Client: How does a nanobody grip a mostly helical surface where exposed leucines sit among lysines and polar side chains? The target is a Pseudomonas CdiI immunity protein domain-containing protein.

Target: MNKPLTELQQFFGAYFNQDWTEEYSSADEVIDSFLQDSSKDVIISVKKEILELINSYTNESDLQENLLYEQYCYYYYSHQWPSGLLWLSHIMKKFDKYLNTMKF

Starting nanobody: QVQLVESGGGLVQAGGSLRLSCGASGTIGKILIMGWYRQASGKQRELVASILITGLLLYADSVKGRFTISRDNAKNTVYLQMNSLKPEDTAVYYCKAEILRDLRLLEYWGQGTQVTVSS

Predicted structure:
């Protein structure tokens, strides 16, 4: 039986699926779409999981494998980013900017 | 709070060498990225070199082969060894750290240190 997907798996699997380039022209466009579609609580949950991932992996190869095979992310970030850490940090900066613009 | 303190700048003749140091102090969480940026008069600040917690080293094309970034984890200090210096390397050099603390990604900058390379 299937276990429930994490918020991070749902983000990466739904937005960075195998066919994501048919709908989006860039990874930043995908991230922006997720932010626009999502509640504050979902964004915060995904952010926490990304930070936990950053904290857990100190090896680039292991991080790359995790993103593809465990988190279902089909964006090949190495074409634009020299490391997964830098790409994940970029995502965090976009999340923080968006969260700072949300009204309370 | 985290403070970054740079040292090692100065005046040097072209072809010479300098070694910059940047020590991090304060309530330090987990340092993910440390690196050096530089800003020449009238220009935008640019990345010179970074070292990631993973051990990955990144260099601007203009300094590859001449500059070496390294780290002493015990001292929370990053170094920039600058060899074969050129007048084009003249700039204020800033240390930057990206730090994970309390599930927040925080950015800190040093005050900068002047490097002047005379011909």
């Amino acid at each position: 039986m299937n276990k429930p997907l994490t918020e991070l798996q749902q983000f990466f699997g739904a937005y960075f699926n195998q066919d994501w380039t048919e709908e989006y022209s860039s990874a930043d466009e995908v991230i922006d779409s997720f932010l626009q579609d999502s509640s504050k609580d979902v964004i915060i949950s995904v952010k926490k999981e990304i930070l936990e991932l950053i904290n857990s992996y100190t090896n680039e190869s292991d991080l790359q494998e995790n993103l593809l095979y465990e988190q279902y992310c089909y964006y090949y970030y190495s074409h634009q980013w020299p490391s997964g850490l830098l790409w994940l940090s970029h995502i965090m900066k976009k999340f923080d900017k968006y969260l700072n613009t949300m009204k309370f | 709070q985290v403070q970054l303190v740079e040292s090692g700048g100065g005046l040097v003749q072209a072809g010479g060498s300098l070694r910059l140091s940047c020590g991090a102090s304060g309530t330090i969480g987990k340092i993910l990225i440390m690196g050096w940026y530089r800003q020449a008069s009238g220009k935008q600040r640019e990345l010179v070199a970074s070292i990631l917690i993973t051990g990955l080293l990144l260099y601007a094309d203009s300094v590859k082969g001449r500059f070496t970034i390294s780290r002493d984890n015990a001292k929370n200090t990053v170094y920039l060894q600058m060899n074969s210096l050129k007048p084009e390397d003249t700039a204020v050099y800033y240390c930057k750290a990206e730090i994970l603390r309390d599930l927040r990604l925080l950015e800190y900058w040093g005050q900068g240190t002047q490097v002047t390379v005379s011909s």

Consultant: It has to cover greasy patches while leaving charged groups water or a partner. The structures and binding outcomes here are all predictions, with no experiments behind them. Numbering runs sequentially along each chain, not by an antibody scheme, and mutations are always the binder's.

Client: Is the I33P, T54H, L58Y, L103Y variant predicted to bind more strongly? I33 grazes target L85 and L86, while the others rest respectively on target T58, P82, and the K48/L51 pair.

Consultant: No, it is predicted to bind more weakly, so the starting design remains the template, our best so far. No reliable pose emerges, so contacts cannot identify a culprit.

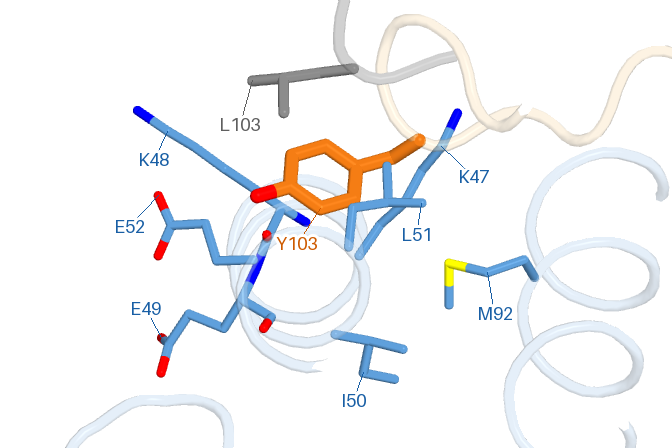
L103Y is overlaid on the earlier pose near target K48 and L51, with the old side chain gray, the new orange and target residues blue. In every panel, a dashed line is a polar contact in that particular model; the text follows the consensus of the predictions, so the two can differ.

Client: Does T54F with L100I and L103I lose or gain affinity? T54 meets target T58, L100 target L51 and N55, and L103 target K48 and L51.

Consultant: It loses predicted affinity. Its placement is uncertain, and the result judges only the combination.

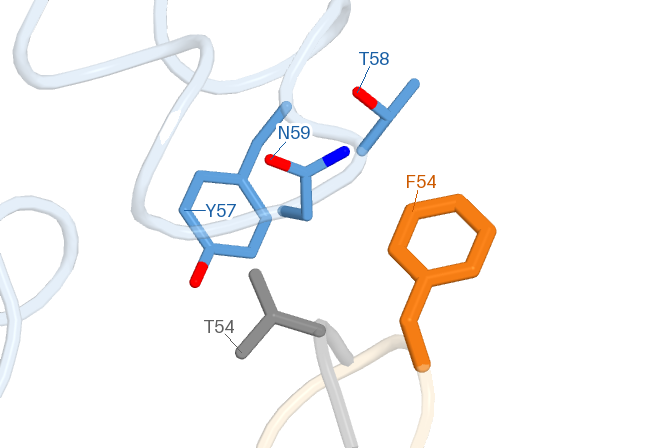
T54F is shown beside target Y57, T58 and N59.

Client: Is binding enhanced by L32N, L56S and R104Y? L32 lies against target I54, L56 skims target P82 and S83, and R104 brushes target L51.

Consultant: No, predicted binding is diminished, with no dependable pose. Making two leucines polar may sacrifice hydrophobic burial.

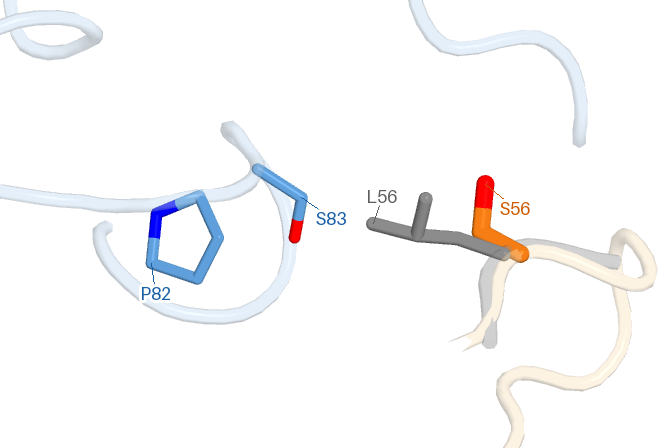
L56S is overlaid on the earlier pose near target P82 and S83.

Client: Explain what L100I, R104S and E107D do. In CDR3, L100 contacts target L51 and N55, R104 hardly reaches target L51, and E107 grazes target K93.

Consultant: They enhance modelled binding, making this the template. I100 keeps target L51, S104 lightly touches target K47, L51 and D96, and D107 forms a salt bridge with target K93. The shorter acid may position its charge better, though its share isn't isolated.

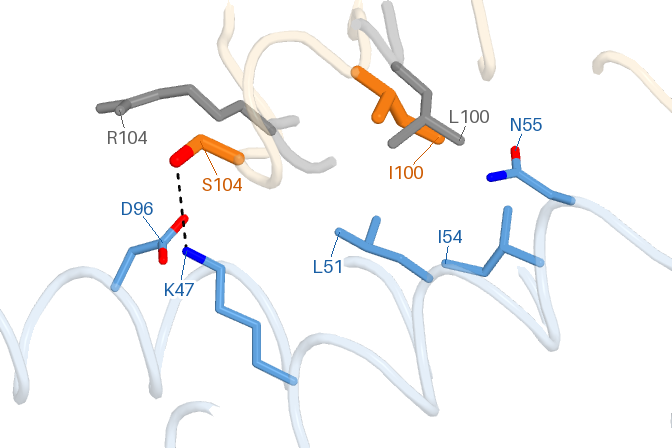
L100I and R104S appear with target K47, L51, N55 and D96.

Client: What consequence do K30E, L32T, T54S and S104D have? K30 hydrogen-bonds to target N55, L32 and T54 lean on target I54 and T58 respectively, and S104 skims target K47, L51 and D96.

Consultant: Predicted binding becomes weaker. E30 loses the hydrogen bonds, T32 shifts to target L85, and S54 and D104 make only glancing contact, although binder I53 picks up target T58. An acid near target D96 may also be unwelcome.

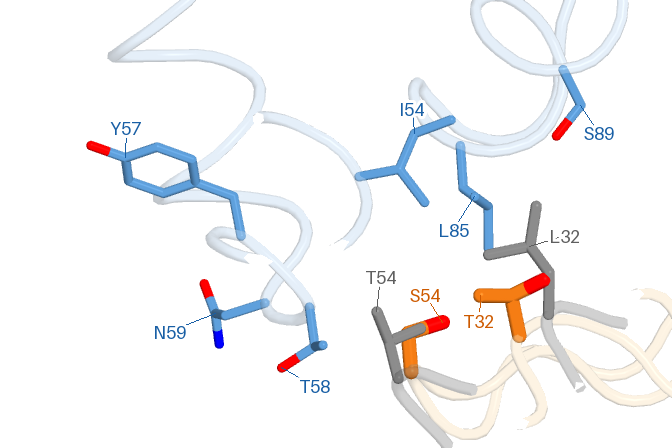
L32T and T54S appear with target I54, T58 and L85.

Client: Is L105I neutral? L105 sits against target S89.

Consultant: No, it's predicted to be highly beneficial, and it joins the template. I105 reaches target S89, M92 and K93, while new hydrogen bonds link binder E98 to target S89 and binder S104 to target D96. Branching nearer the backbone probably seats CDR3 better against this helix.

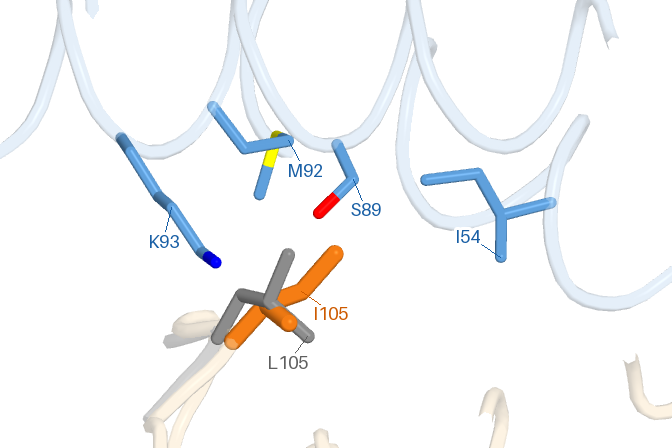
L105I is shown with target S89, M92 and K93.

Client: Is S104T predicted to bind more strongly? S104 hydrogen-bonds to target D96.

Consultant: No, it is expected to bind far more weakly. T104 keeps that bond and binder K30 gains one to target N55's backbone, but binder I105 loses target K93. The added methyl may disturb the loop, though the contacts hardly explain so large a drop.

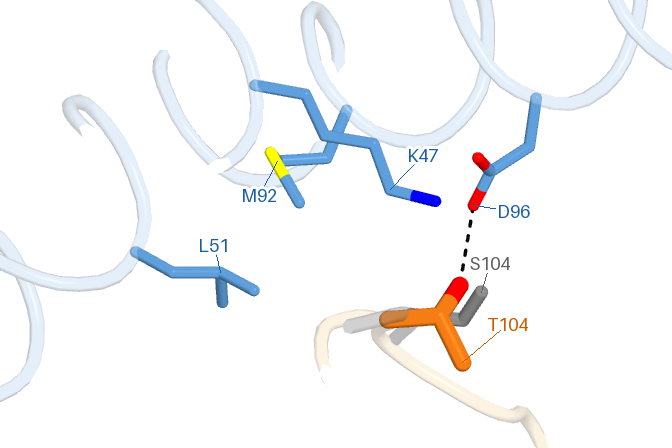
S104T is shown with target K47, L51, M92 and D96.

Client: Do T54Q, S104R, I105L and D107E lose or gain affinity? T54 touches target T58 and N59, S104 bonds to target D96, I105 covers target S89, M92 and K93, and D107 pairs with that lysine.

Consultant: They lose a great deal of predicted affinity. Q54 meets target L85, but R104 and L105 scarcely touch anything, E107 has no stable partner, and binder E98 loses target S89. Undoing the CDR3 network plausibly outweighs new contacts by binder L52 and L56.

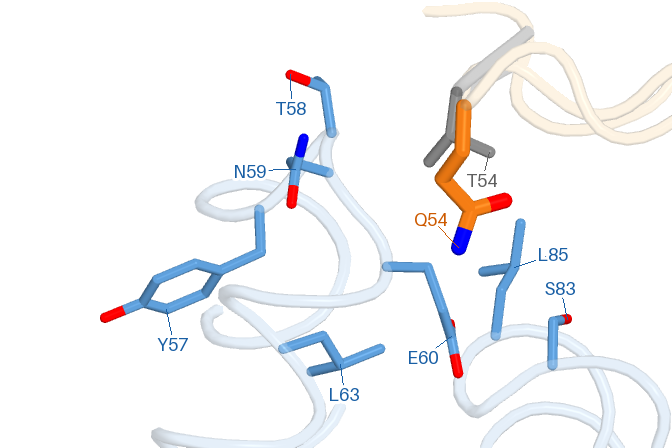
T54Q appears with target T58, N59 and L85.

Client: Is binding enhanced by L52V? L52, in CDR2, rests on target L85.

Consultant: No, computed binding is diminished. V52 still meets target L85, and binder T54 and K30 even gain hydrogen bonds. The contacts don't explain the loss; perhaps valine fills the space less completely.

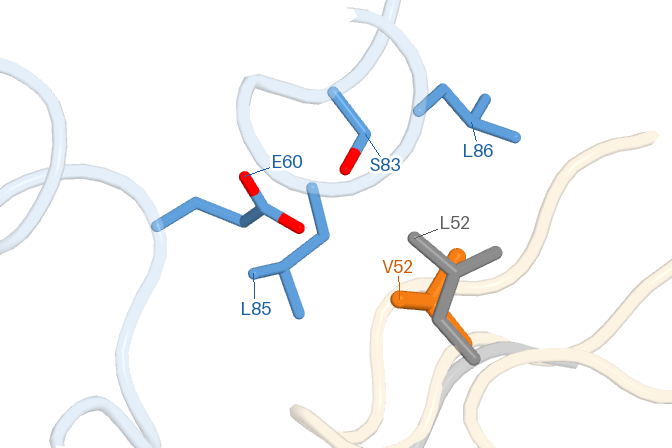
L52V appears with target E60, L85 and L86.

Client: Explain what K30R does. K30, in CDR1, hydrogen-bonds to target N55.

Consultant: It leaves predicted binding about unchanged, so the template keeps lysine. R30 retains the bond and also lies against target N55, while binder I105 loses target K93. Either long donor seems adequate.

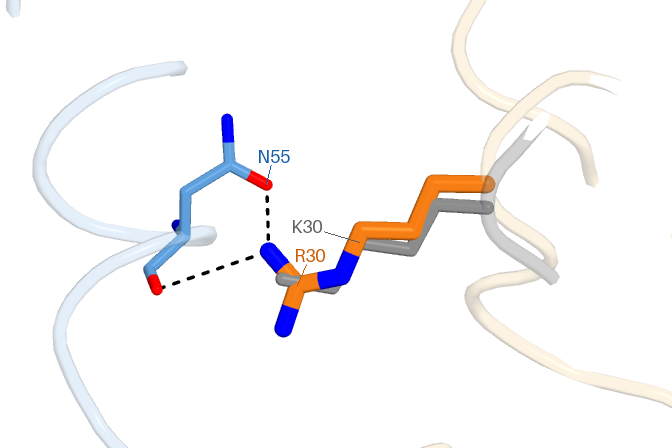
K30R is shown beside target N55.

Client: What follows from L32I, I33Y and D107K? The original residues contact target I54, L86 and K93 respectively, the last through a salt bridge.

Consultant: Predicted binding becomes much weaker, and no trustworthy pose remains. K107 could repel target K93 and Y33 could crowd target L86, but these effects can't be separated.

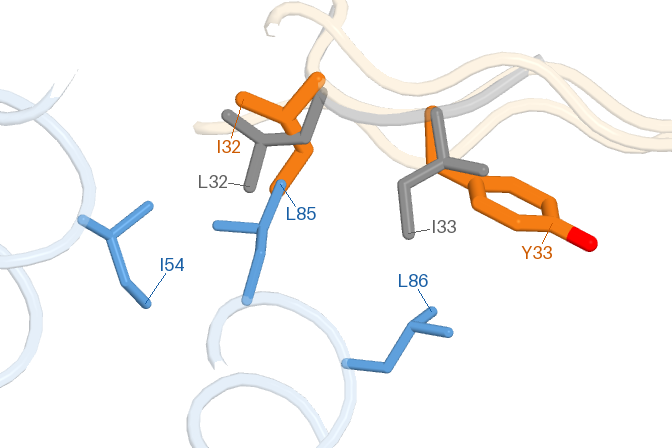
L32I and I33Y are overlaid on the earlier pose near target I54, L85 and L86.

Client: Is D107S alone neutral? D107 pairs with target K93.

Consultant: No, it's predicted to be severely detrimental. S107 finds no lasting contact, binder E98 loses target S89, and binder I105 loses target K93, although binder S104 gains a bond to target K47. The salt bridge, which uncharged serine cannot form, probably anchors its neighbors too.

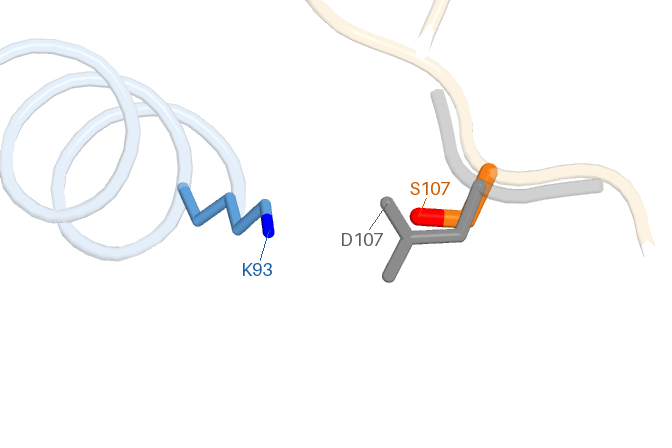
D107S is shown beside target K93.

Client: Is the K30Q, T54F, L57A, L103I variant predicted to bind more strongly? K30 bonds to target N55, T54 touches target T58 and N59, and L57 has no steady partner. L103 contacts target K48 and L51, with a backbone hydrogen bond to target K47.

Consultant: Yes, it is predicted to bind more strongly and becomes the template. F54 spreads across target Y57, T58, N59 and L85. Q30 only grazes target N55, A57 stays unengaged, I103 keeps target K47 and K48, and binder I105 loses target K93. The ring's broad surface may drive the gain, but T54F and L103I also featured in an earlier losing variant, so context apparently matters.

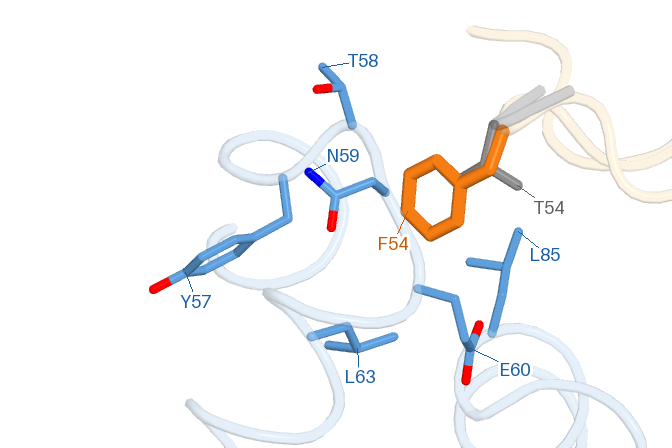
T54F appears with target Y57, T58, N59 and L85.

Client: Do L58W, I100V, D102E and D107E lose or gain affinity? L58 rests on target P82, I100 on target L51, which D102 brushes, and D107 pairs with target K93.

Consultant: They lose predicted affinity heavily. V100, E102 and E107 preserve those contacts, but W58 has no stable partner, and binder L32 and L52 both leave target L85. Bulky tryptophan may dislodge that side of the interface, though it isn't tested alone.

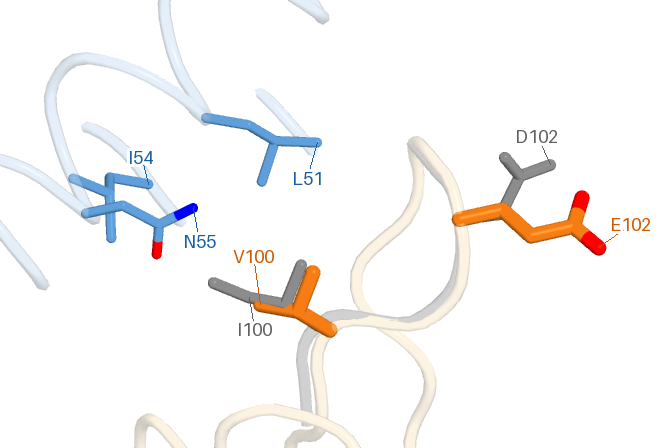
I100V and D102E appear with target L51, I54 and N55.

Client: Is binding enhanced by L52I? L52 lies against target L85.

Consultant: No, modelled binding is essentially unaltered, and leucine stays. I52 moves to target L86, and binder F54 gains target L63. Unlike valine, isoleucine preserves leucine's volume, which may be what counts here.

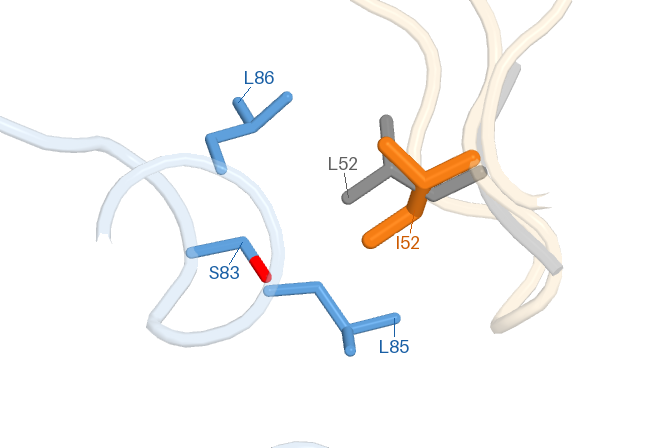
L52I appears with target S83, L85 and L86.

Client: Explain what I100V, S104N and I105L do. I100 meets target L51, S104 hydrogen-bonds to target K47 and D96, and I105 covers target L51, S89 and M92.

Consultant: They greatly impair predicted binding. V100 keeps target L51, but N104 retains only target K47, L105 only target S89, and binder E98 loses its bond to that serine. This suggests a closely fitted CDR3 where even conservative mutations cost.

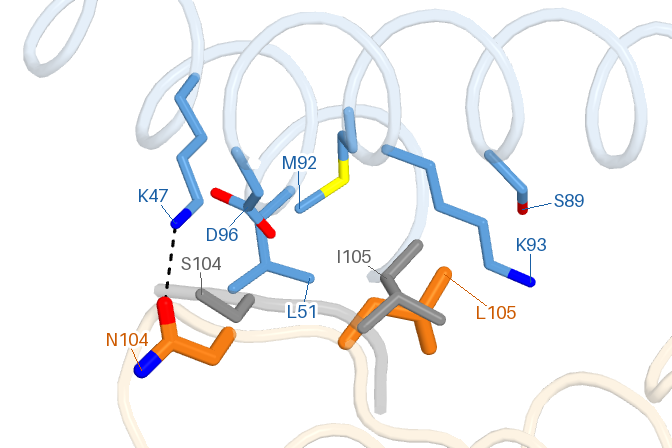
I105L and S104N appear with target K47, S89, M92 and D96.

Client: Which design comes out best overall?

Consultant: The template carrying K30Q, T54F, L57A, L100I, L103I, R104S, L105I and E107D. It is predicted to bind far better than the start, with a confidently modelled interface.

Final sequence: QVQLVESGGGLVQAGGSLRLSCGASGTIGQILIMGWYRQASGKQRELVASILIFGLALYADSVKGRFTISRDNAKNTVYLQMNSLKPEDTAVYYCKAEIIRDISILDYWGQGTQVTVSS

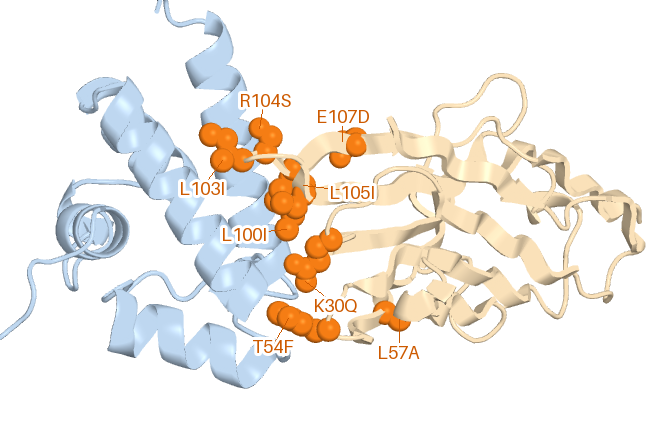
The final complex shows the target pale blue, the binder pale orange, and side chains differing from the start as orange spheres.

Client: What does this target want from a binder?

Consultant: The predictions favor a CDR3 that combines charge pairing with close fit. Single mutations support serine at binder 104, bonding to target K47 and D96; isoleucine at 105, against target L51, S89 and M92; and aspartate at 107, sharing target K93 with binder E98. Binder I100 and I103 cover target L51 and K48 respectively.

Elsewhere they favor hydrophobic cover: binder L32 and L52 on target L85, binder I33 on target L86, binder L58 on target P82 and, less certainly, binder F54 across the target's Y57 to N59 loop. Binder position 52 also accepts isoleucine, and 30 seems fairly tolerant.

They disfavor removing the binder's negative charge at 107, enlarging S104, restoring leucine at 105 or shrinking L52. Aromatics at 33 and 58 also look risky, though that evidence comes only from combined mutations.